# Mutating a nanobody against ribosomal protein L21

The target was this sequence from Saprospira 50S ribosomal protein L21: MFKKAKKMIKKDLQKRYEKMEDLFQKFEHRVYGHLEDRLESLESRIDELSDVLNRRLDQLAEQQAPQEEEAAQEETNPSPEEEAPAQDDLCQIKGIGKVMAEQLAAAGIHRFEQLAELGPEDIKALDLEISGFQNRLERYNWQEQAQQFIAES

The starting binder was a 125-residue nanobody (VHH): QVQLVESGGGVVQTGDSLMLSCTVSGHAFFLWAYGWFRQTPRKQREFVAAINKNGDKTIYGNSVKGRFTVSRDNAKNMVYLRMNSLKPEDTAVYFCAVGKTLNSISVSPSDYDYWGQGTQVTVSS

This is the structural model for those sequences.
């Protein structure tokens, strides 16, 4: 009788918990994503006493290596050795389309070697950010394909 | 299995410089952000520095800002901490750590999953 009421309360609490967890995860990703994209995160005026106490120089350039600020790159000849990251066409891998390849590139995966070296923790973390990543990686054996391309080059 | 191994610690004099290294394995190093922390026997683990995956964003604890520099070498799977103008207050065990989520830098130790065993730095007055 009130067992049914107890079950309803548990369901409602579980639903609220799941919503709170989802909101927290979205908030965390949005805040840190904006920080990285806009280079203005470091003065995050979080009300956390301990964290906000650690204010750094307000200059975003100082938080980043100065080389990024000077990475205007016009001053250095495009010598291949400087920062010519070889990029592979990941779309050659069966199961990787243009959209997925762009998402991988945004995560920093540009070469077959990088895809082949992913471990379980890396795959789990990427799956949180790229919908369908783990499922497709396993279904199409992307890492095995990447290793074959590496061996052929 | 993710492993982090710190090295480069030692005994130095006030005003000296020292560079710590953290070698990371079992992990696609280039995807992750890393942090440096330090601990003395009577204190909680203190944030020292953090660096994002590309190395273009760094943050520092107030007590080390301007003296310490964090950097990384994605080709060698290494994170570095260059410590200049060392003071006796910098005496501690230094730890490197990797975050719980991709490319996330944080001042809080609770946001890091894997830690090295630490390397001792002792600064004599």
């Amino acid at each position: 009788m009130f067992k049914k009421a107890k079950k309803m309360i548990k369901k409602d609490l579980q639903k609220r918990y799941e919503k709170m967890e989802d909101l927290f995860q979205k908030f965390e990703h949005r805040v840190y994503g904006h920080l990285e994209d806009r280079l203005e995160s470091l003065e995050s005026r979080i009300d956390e006493l301990s964290d906000v106490l650690n204010r750094r120089l307000d200059q975003l350039a100082e938080q980043q290596a100065p080389q990024e600020e000077e990475a205007a790159q016009e001053e250095t000849n495009p010598s291949p050795e400087e920062e010519a990251p070889a990029q592979d066409d990941l779309c050659q891998i069966k199961g990787i389309g243009k959209v997925m390849a762009e998402q991988l590139a945004a995560a920093g995966i540009h070469r077959f070697e990088q895809l082949a070296e992913l471990g379980p923790e890396d795959i789990k973390a990427l799956d949180l950010e790229i919908s369908g990543f783990q499922n497709r990686l396993e279904r199409y054996n992307w890492q095995e394909q990447a290793q074959q391309f590496i061996a052929e080059s | 299995q993710v492993q982090l191994v710190e090295s480069g610690g030692g005994v130095v004099q006030t005003g000296d410089s020292l560079m710590l290294s953290c070698t990371v394995s079992g992990h696609a190093f280039f995807l992750w952000a890393y942090g440096w922390f330090r601990q003395t026997p009577r204190k909680q683990r203190e944030f020292v520095a953090a660096i994002n995956k590309n190395g273009d964003k760094t943050i520092y604890g107030n007590s080390v800002k301007g003296r310490f520099t964090v950097s990384r070498d994605n080709a060698k799977n290494m994170v570095y901490l260059r410590m200049n103008s060392l003071k006796p207050e910098d005496t501690a065990v230094y730890f490197c750590a990797v975050g719980k989520t991709l490319n996330s830098i944080s001042v809080s130790p609770s946001d890091y999953d894997y830690w090295g065993q630490g390397t001792q730095v002792t600064v004599s007055s």

Residues are numbered sequentially along each chain, without an antibody numbering scheme. Every structure and every verdict on binding came from computation, and none was measured.

The site was largely helical, mixing the target's nonpolar Ile109, Leu118, Ala125 and Leu126 with its acidic Glu117, Glu121, Asp122 and Glu129. All three of the nanobody's binding loops reached it at the start: CDR1 through Ala28, Phe30, Leu31 and Trp32, CDR2 through Lys53, and CDR3 through Leu102 and Tyr114.

## V107Y

Think of V107Y as a neutral mutation for predicted binding. Neither valine nor tyrosine at this CDR3 position made lasting contact with the target. The pose shifted and binder Ala28 stopped resting against target Asp122, at no evident cost. The starting design was retained.

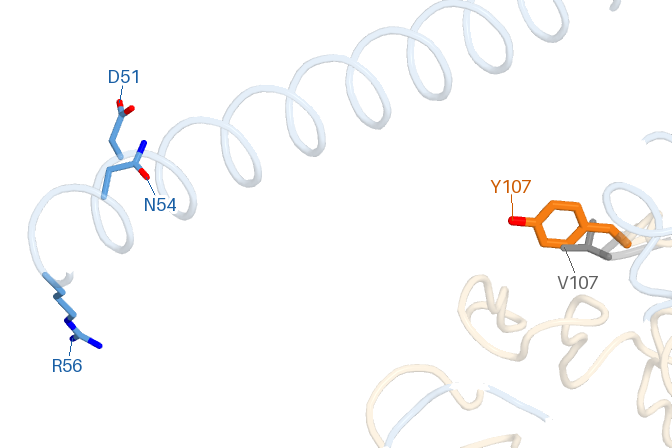
V107Y, with the old side chain gray, the new one orange, and target Asp51, Asn54 and Arg56 blue. Here and below, any dashes link polar atoms that lie close in one sampled model; a bond that most other predictions lack is treated as absent in the text.

## F30W

Grafting F30W onto the starting design improved its predicted grip. In CDR1, Phe30 had lain against target Gly108, Ile109, Gln114 and Glu117. In a different pose, tryptophan exchanged Gly108 for Leu118 and added a hydrogen bond to Glu117. Its larger ring and NH donor plausibly suited this partly nonpolar, partly acidic patch. The mutation was carried forward.

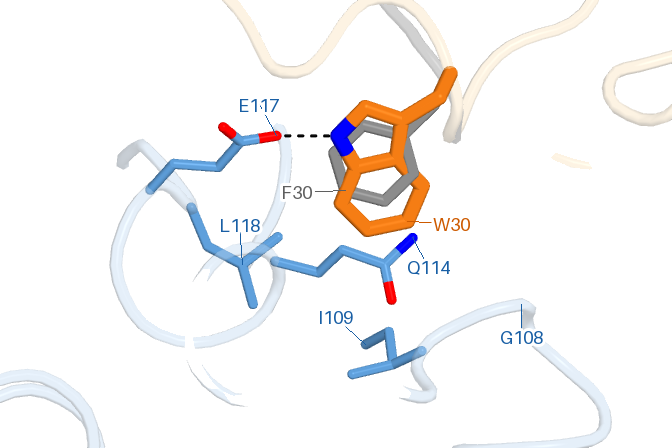
F30W beside target Gly108, Ile109, Gln114, Glu117 and Leu118.

## L102A

In the L102A mutant, the binder's predicted hold was weaker. Leu102 in CDR3 had covered target Ala125, Leu126 and Glu129, whereas the mutant could not be placed reliably. Alanine's methyl group was probably too small to span that surface, and leucine stayed.

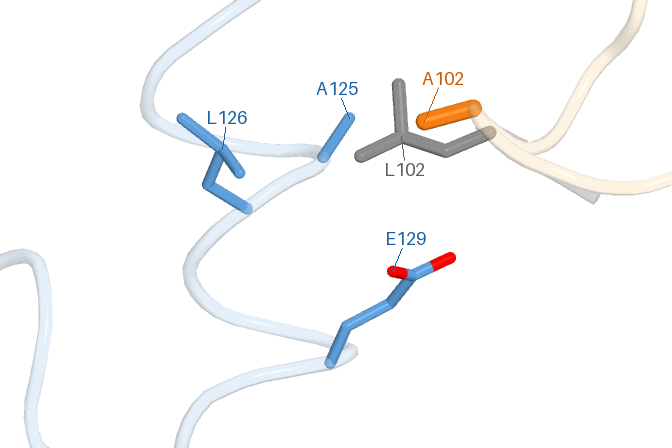
L102A, overlaid on the earlier pose, with target Ala125, Leu126 and Glu129.

## T101S

According to the prediction, T101S bound about as well as the best design so far. The pose shifted, but neither residue at this CDR3 position engaged the target consistently, so threonine's extra methyl group seemed to matter little. The mutation was not kept.

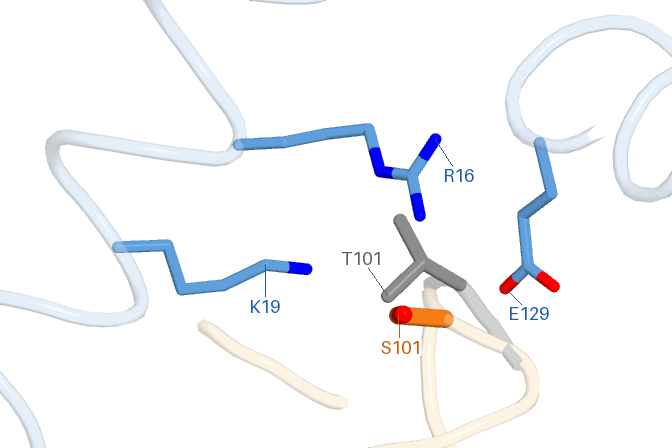
T101S with target Arg16, Lys19 and Glu129.

## A28T

Think of A28T as neutral for modelled binding. Ala28 in CDR1 had hydrogen-bonded to target Asp122 through its backbone. Threonine also bonded to Asp122 and, in a shifted pose, leaned against both it and target Glu117. The added contacts brought no clear benefit, so alanine remained.

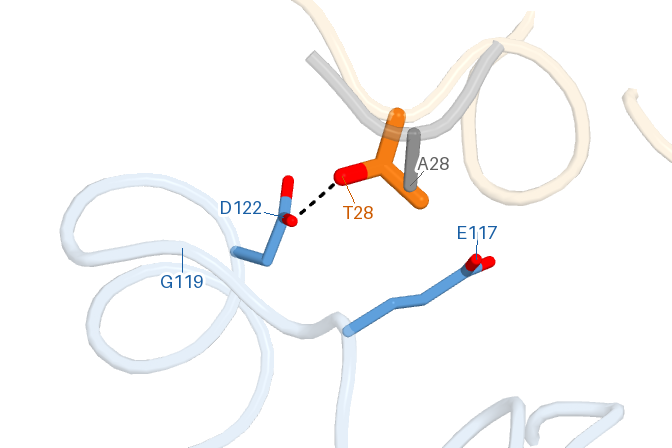
A28T near target Glu117, Gly119 and Asp122.

## L102M

Grafting L102M onto the best design so far loosened its predicted grip. Methionine met the same target residues as leucine, Ala125, Leu126 and Glu129, so the contacts did not explain the loss. A flexible, unbranched chain may have fitted less snugly. Leucine was retained.

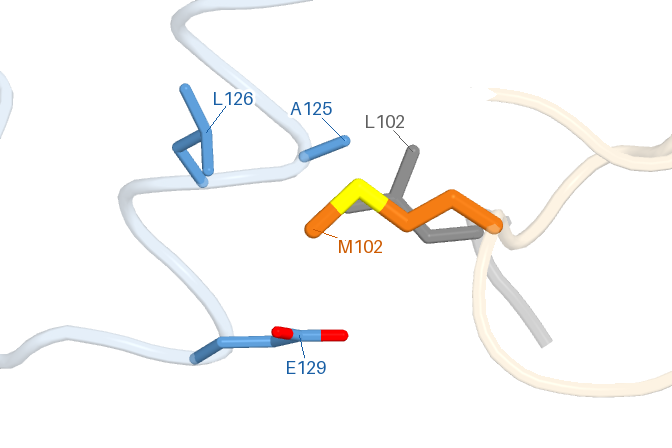
L102M beside target Ala125, Leu126 and Glu129.

## G99L

In the G99L mutant, the computed hold on the target was stronger. Neither residue at this CDR3 position touched the target steadily, leaving no direct explanation. The pose shifted, and replacing flexible glycine may have helped shape the loop. G99L joined F30W in the best design so far.

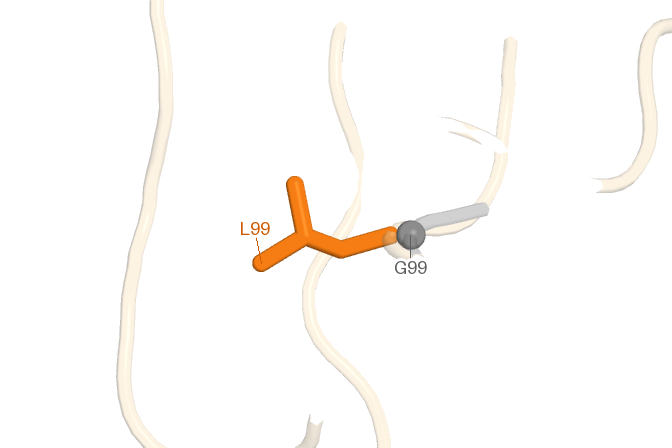
G99L, with no target residue close enough to be drawn.

## L102D

According to the prediction, L102D bound far worse than the best design so far. Where leucine had rested on target Ala125, Leu126 and Glu129, aspartate yielded no dependable pose. It likely both removed nonpolar packing and brought a negative charge near Glu129. The mutation was dropped.

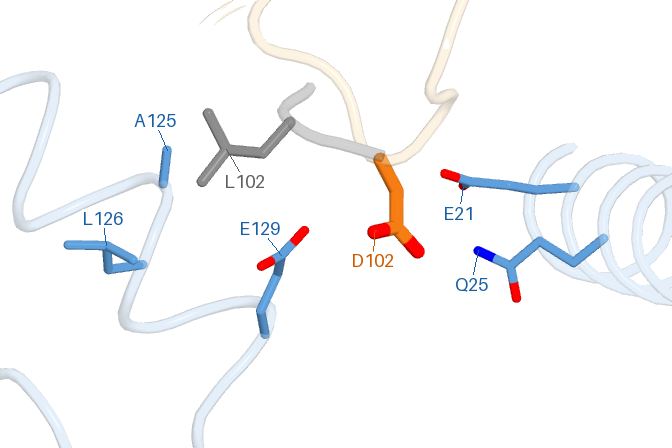
L102D, overlaid on the earlier pose, with target residues including Ala125, Leu126 and Glu129.

## Y114F

Think of Y114F as making little difference to predicted binding. Tyr114 in CDR3 had both touched target Glu121 and hydrogen-bonded to it. Phenylalanine, lacking the hydroxyl, kept only the packing in a shifted pose, which suggested that the bond was dispensable. Tyrosine stayed.

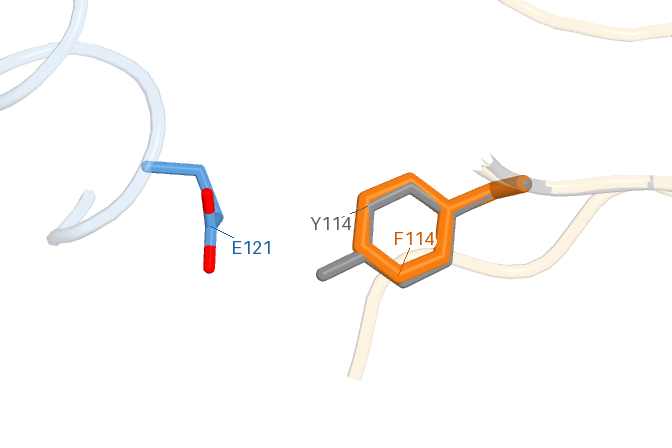
Y114F beside target Glu121.

## N103G

Grafting N103G onto the best design so far left its predicted grip about the same. Asn103 in CDR3 had hydrogen-bonded to target Glu129; with glycine, the pose shifted and no persistent contact remained. Competition from water may have made that bond worth little. Glycine was not adopted.

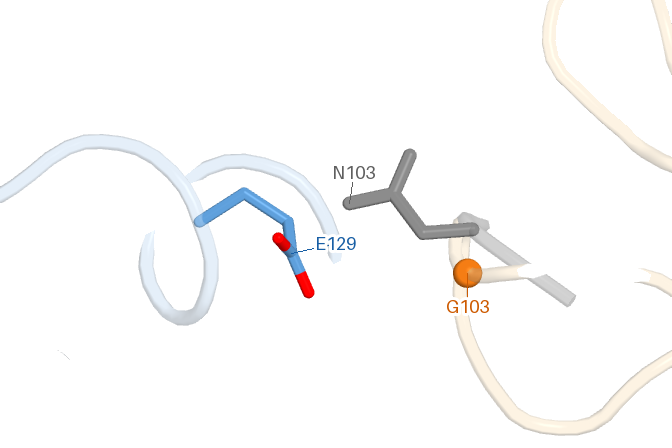
N103G near target Glu129.

## L102M with G99L present

In this L102M mutant, now made on the design carrying Leu99, the predicted hold was far weaker. The pose shifted, and methionine kept leucine's contacts with target Ala125 and Glu129 but lost Leu126. That missing nonpolar contact may explain why the same mutation cost more in this background. Leucine again stayed.

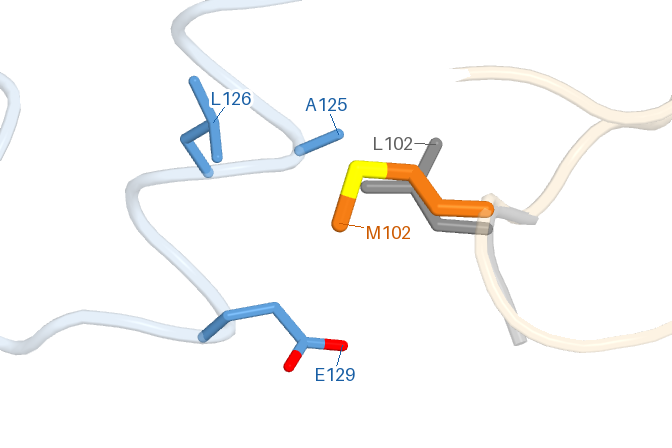
L102M with target Ala125, Leu126 and Glu129.

## K53R

According to the prediction, K53R bound much like the best design so far. Lys53 in CDR2 had hydrogen-bonded to the backbone of target Ala107. Arginine preserved the bond and also settled against that residue as the pose shifted. Either long, positive donor apparently served, and lysine was retained.

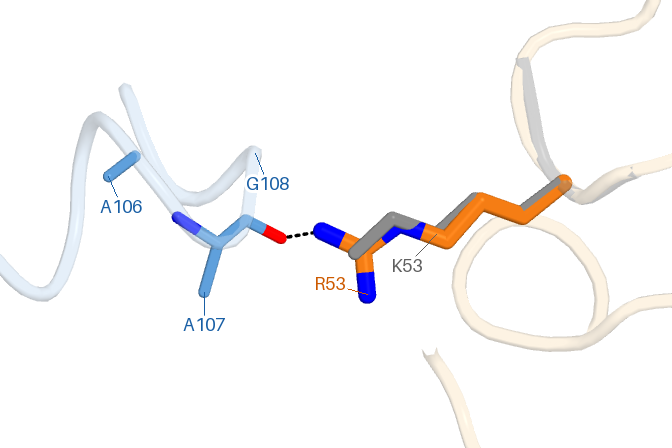
K53R beside target Ala106, Ala107 and Gly108.

## W30H

Think of W30H as a large downgrade to predicted binding. Binder Trp30 had spanned target Ile109, Gln114, Glu117 and Leu118 while hydrogen-bonding to Glu117, but the mutant's placement was uncertain. Histidine can also donate a hydrogen bond, so its smaller, more polar ring was the likelier problem. Tryptophan stayed.

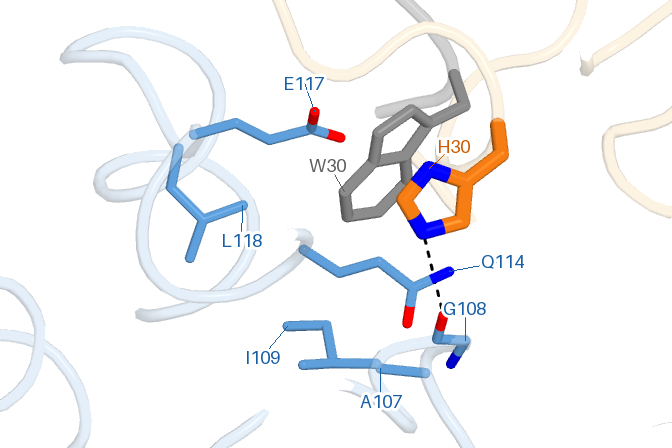
W30H with target residues including Ile109, Gln114, Glu117 and Leu118.

## L102N

Grafting L102N onto the best design so far greatly loosened its predicted grip. Leucine's packing against target Ala125, Leu126 and Glu129 gave way to a hydrogen bond with Glu129. In the shifted pose, binder Lys53 gained a salt bridge to target Glu129, and binder Trp30 traded target Leu118 for Gly108. These additions apparently could not replace the nonpolar contact. Since asparagine is uncharged, the result also suggested that charge alone had not explained L102D. The mutation was discarded.

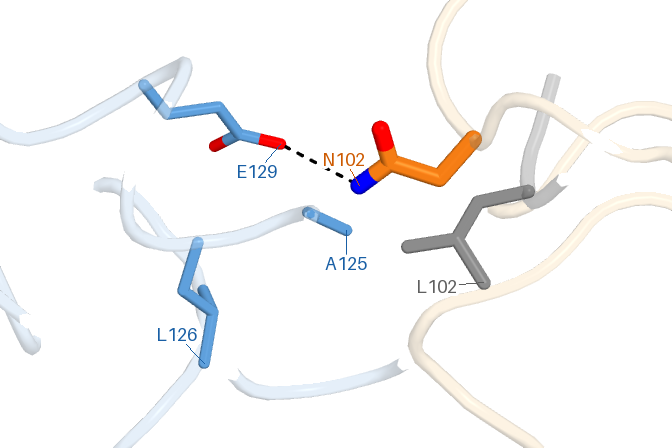
L102N beside target Ala125, Leu126 and Glu129.

## H27L

In the H27L mutant, the modelled hold was stronger. His27 in CDR1 had only grazed target Asp122, whereas leucine lay against target Glu121 in a shifted pose. Glutamate has nonpolar methylene groups beneath its charged tip, which may have offered leucine a useful surface. H27L was carried forward with F30W and G99L.

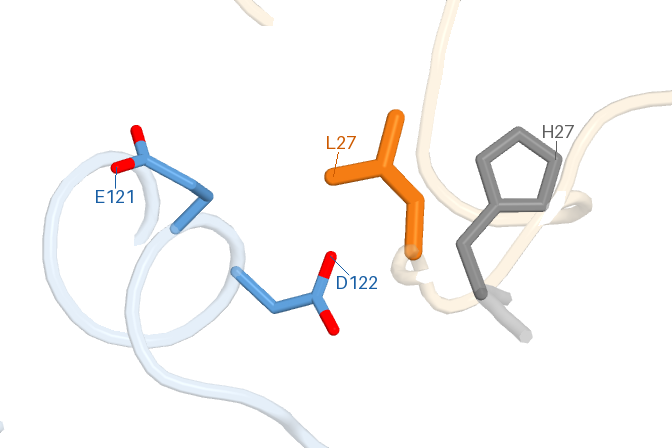
H27L beside target Glu121 and Asp122.

## I59K

According to the prediction, I59K bound about as well as the best design so far. Neither residue at this CDR2 position made sustained contact, so the new positive charge apparently found no acidic partner. The pose shifted, and binder Trp32 lost contact with target Glu121. Isoleucine remained.

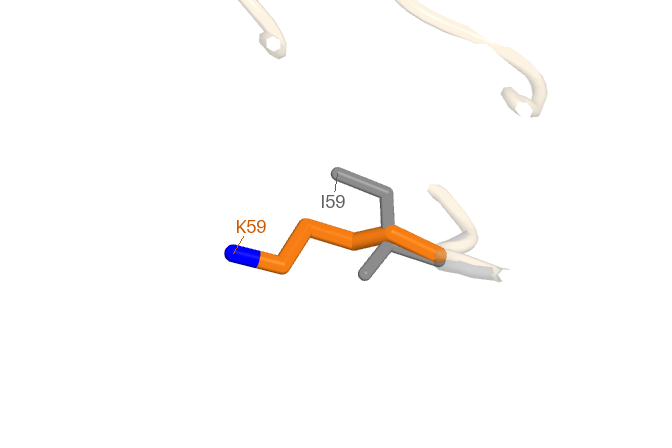
I59K, with no target residue near enough to be shown.

## L31Y

Think of L31Y as a downgrade to predicted binding. Leu31 in CDR1 had nestled against target Asp122 and Leu126. In a different pose, tyrosine touched target Ala125 and Leu126 and hydrogen-bonded to Glu129. Its bulk may have forced a less favorable arrangement despite the new bond. Leucine was kept.

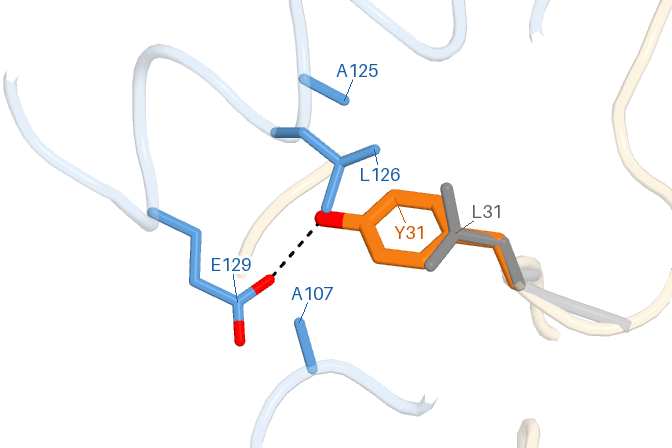
L31Y with target Ala107, Ala125, Leu126 and Glu129.

## The final design and what the target wants

The best design overall combined H27L, F30W and G99L: QVQLVESGGGVVQTGDSLMLSCTVSGLAFWLWAYGWFRQTPRKQREFVAAINKNGDKTIYGNSVKGRFTVSRDNAKNMVYLRMNSLKPEDTAVYFCAVLKTLNSISVSPSDYDYWGQGTQVTVSS

It was predicted to bind far better than the starting nanobody, and its interface was modelled with confidence.

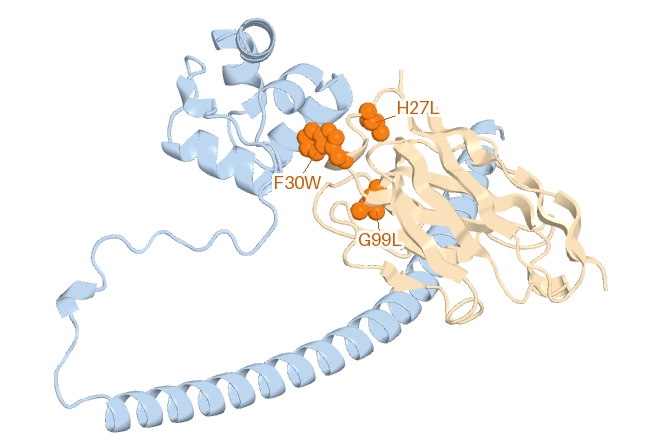
The final complex, with the target pale blue, the binder pale orange and the side chains changed by H27L, F30W and G99L as orange spheres.

The predictions favored an interface carried by well-fitted, largely nonpolar side chains at binder positions 30, 31 and 102. Position 30 did best with tryptophan, whose broad ring reached target Ile109, Gln114 and Leu118 while the residue hydrogen-bonded to Glu117. Positions 31 and 102 preferred leucine, both meeting target Leu126. Leucine was also favored at binder position 27, against target Glu121, and at position 99, where its effect was presumably indirect.

Hydrogen bonds surrounded this core. Binder Ala28 and Trp32 bonded to target Asp122, although Trp32 was never varied. Binder position 53 accepted lysine or arginine, and the bonds from binder Asn103 and Tyr114 could each be removed with little predicted change.

The predictions argued against histidine at binder position 30, tyrosine at 31, and smaller, polar, acidic or more flexible replacements for Leu102. Although the site was rich in acidic residues, they favored keeping its nonpolar surface covered over trading that packing for another hydrogen bond.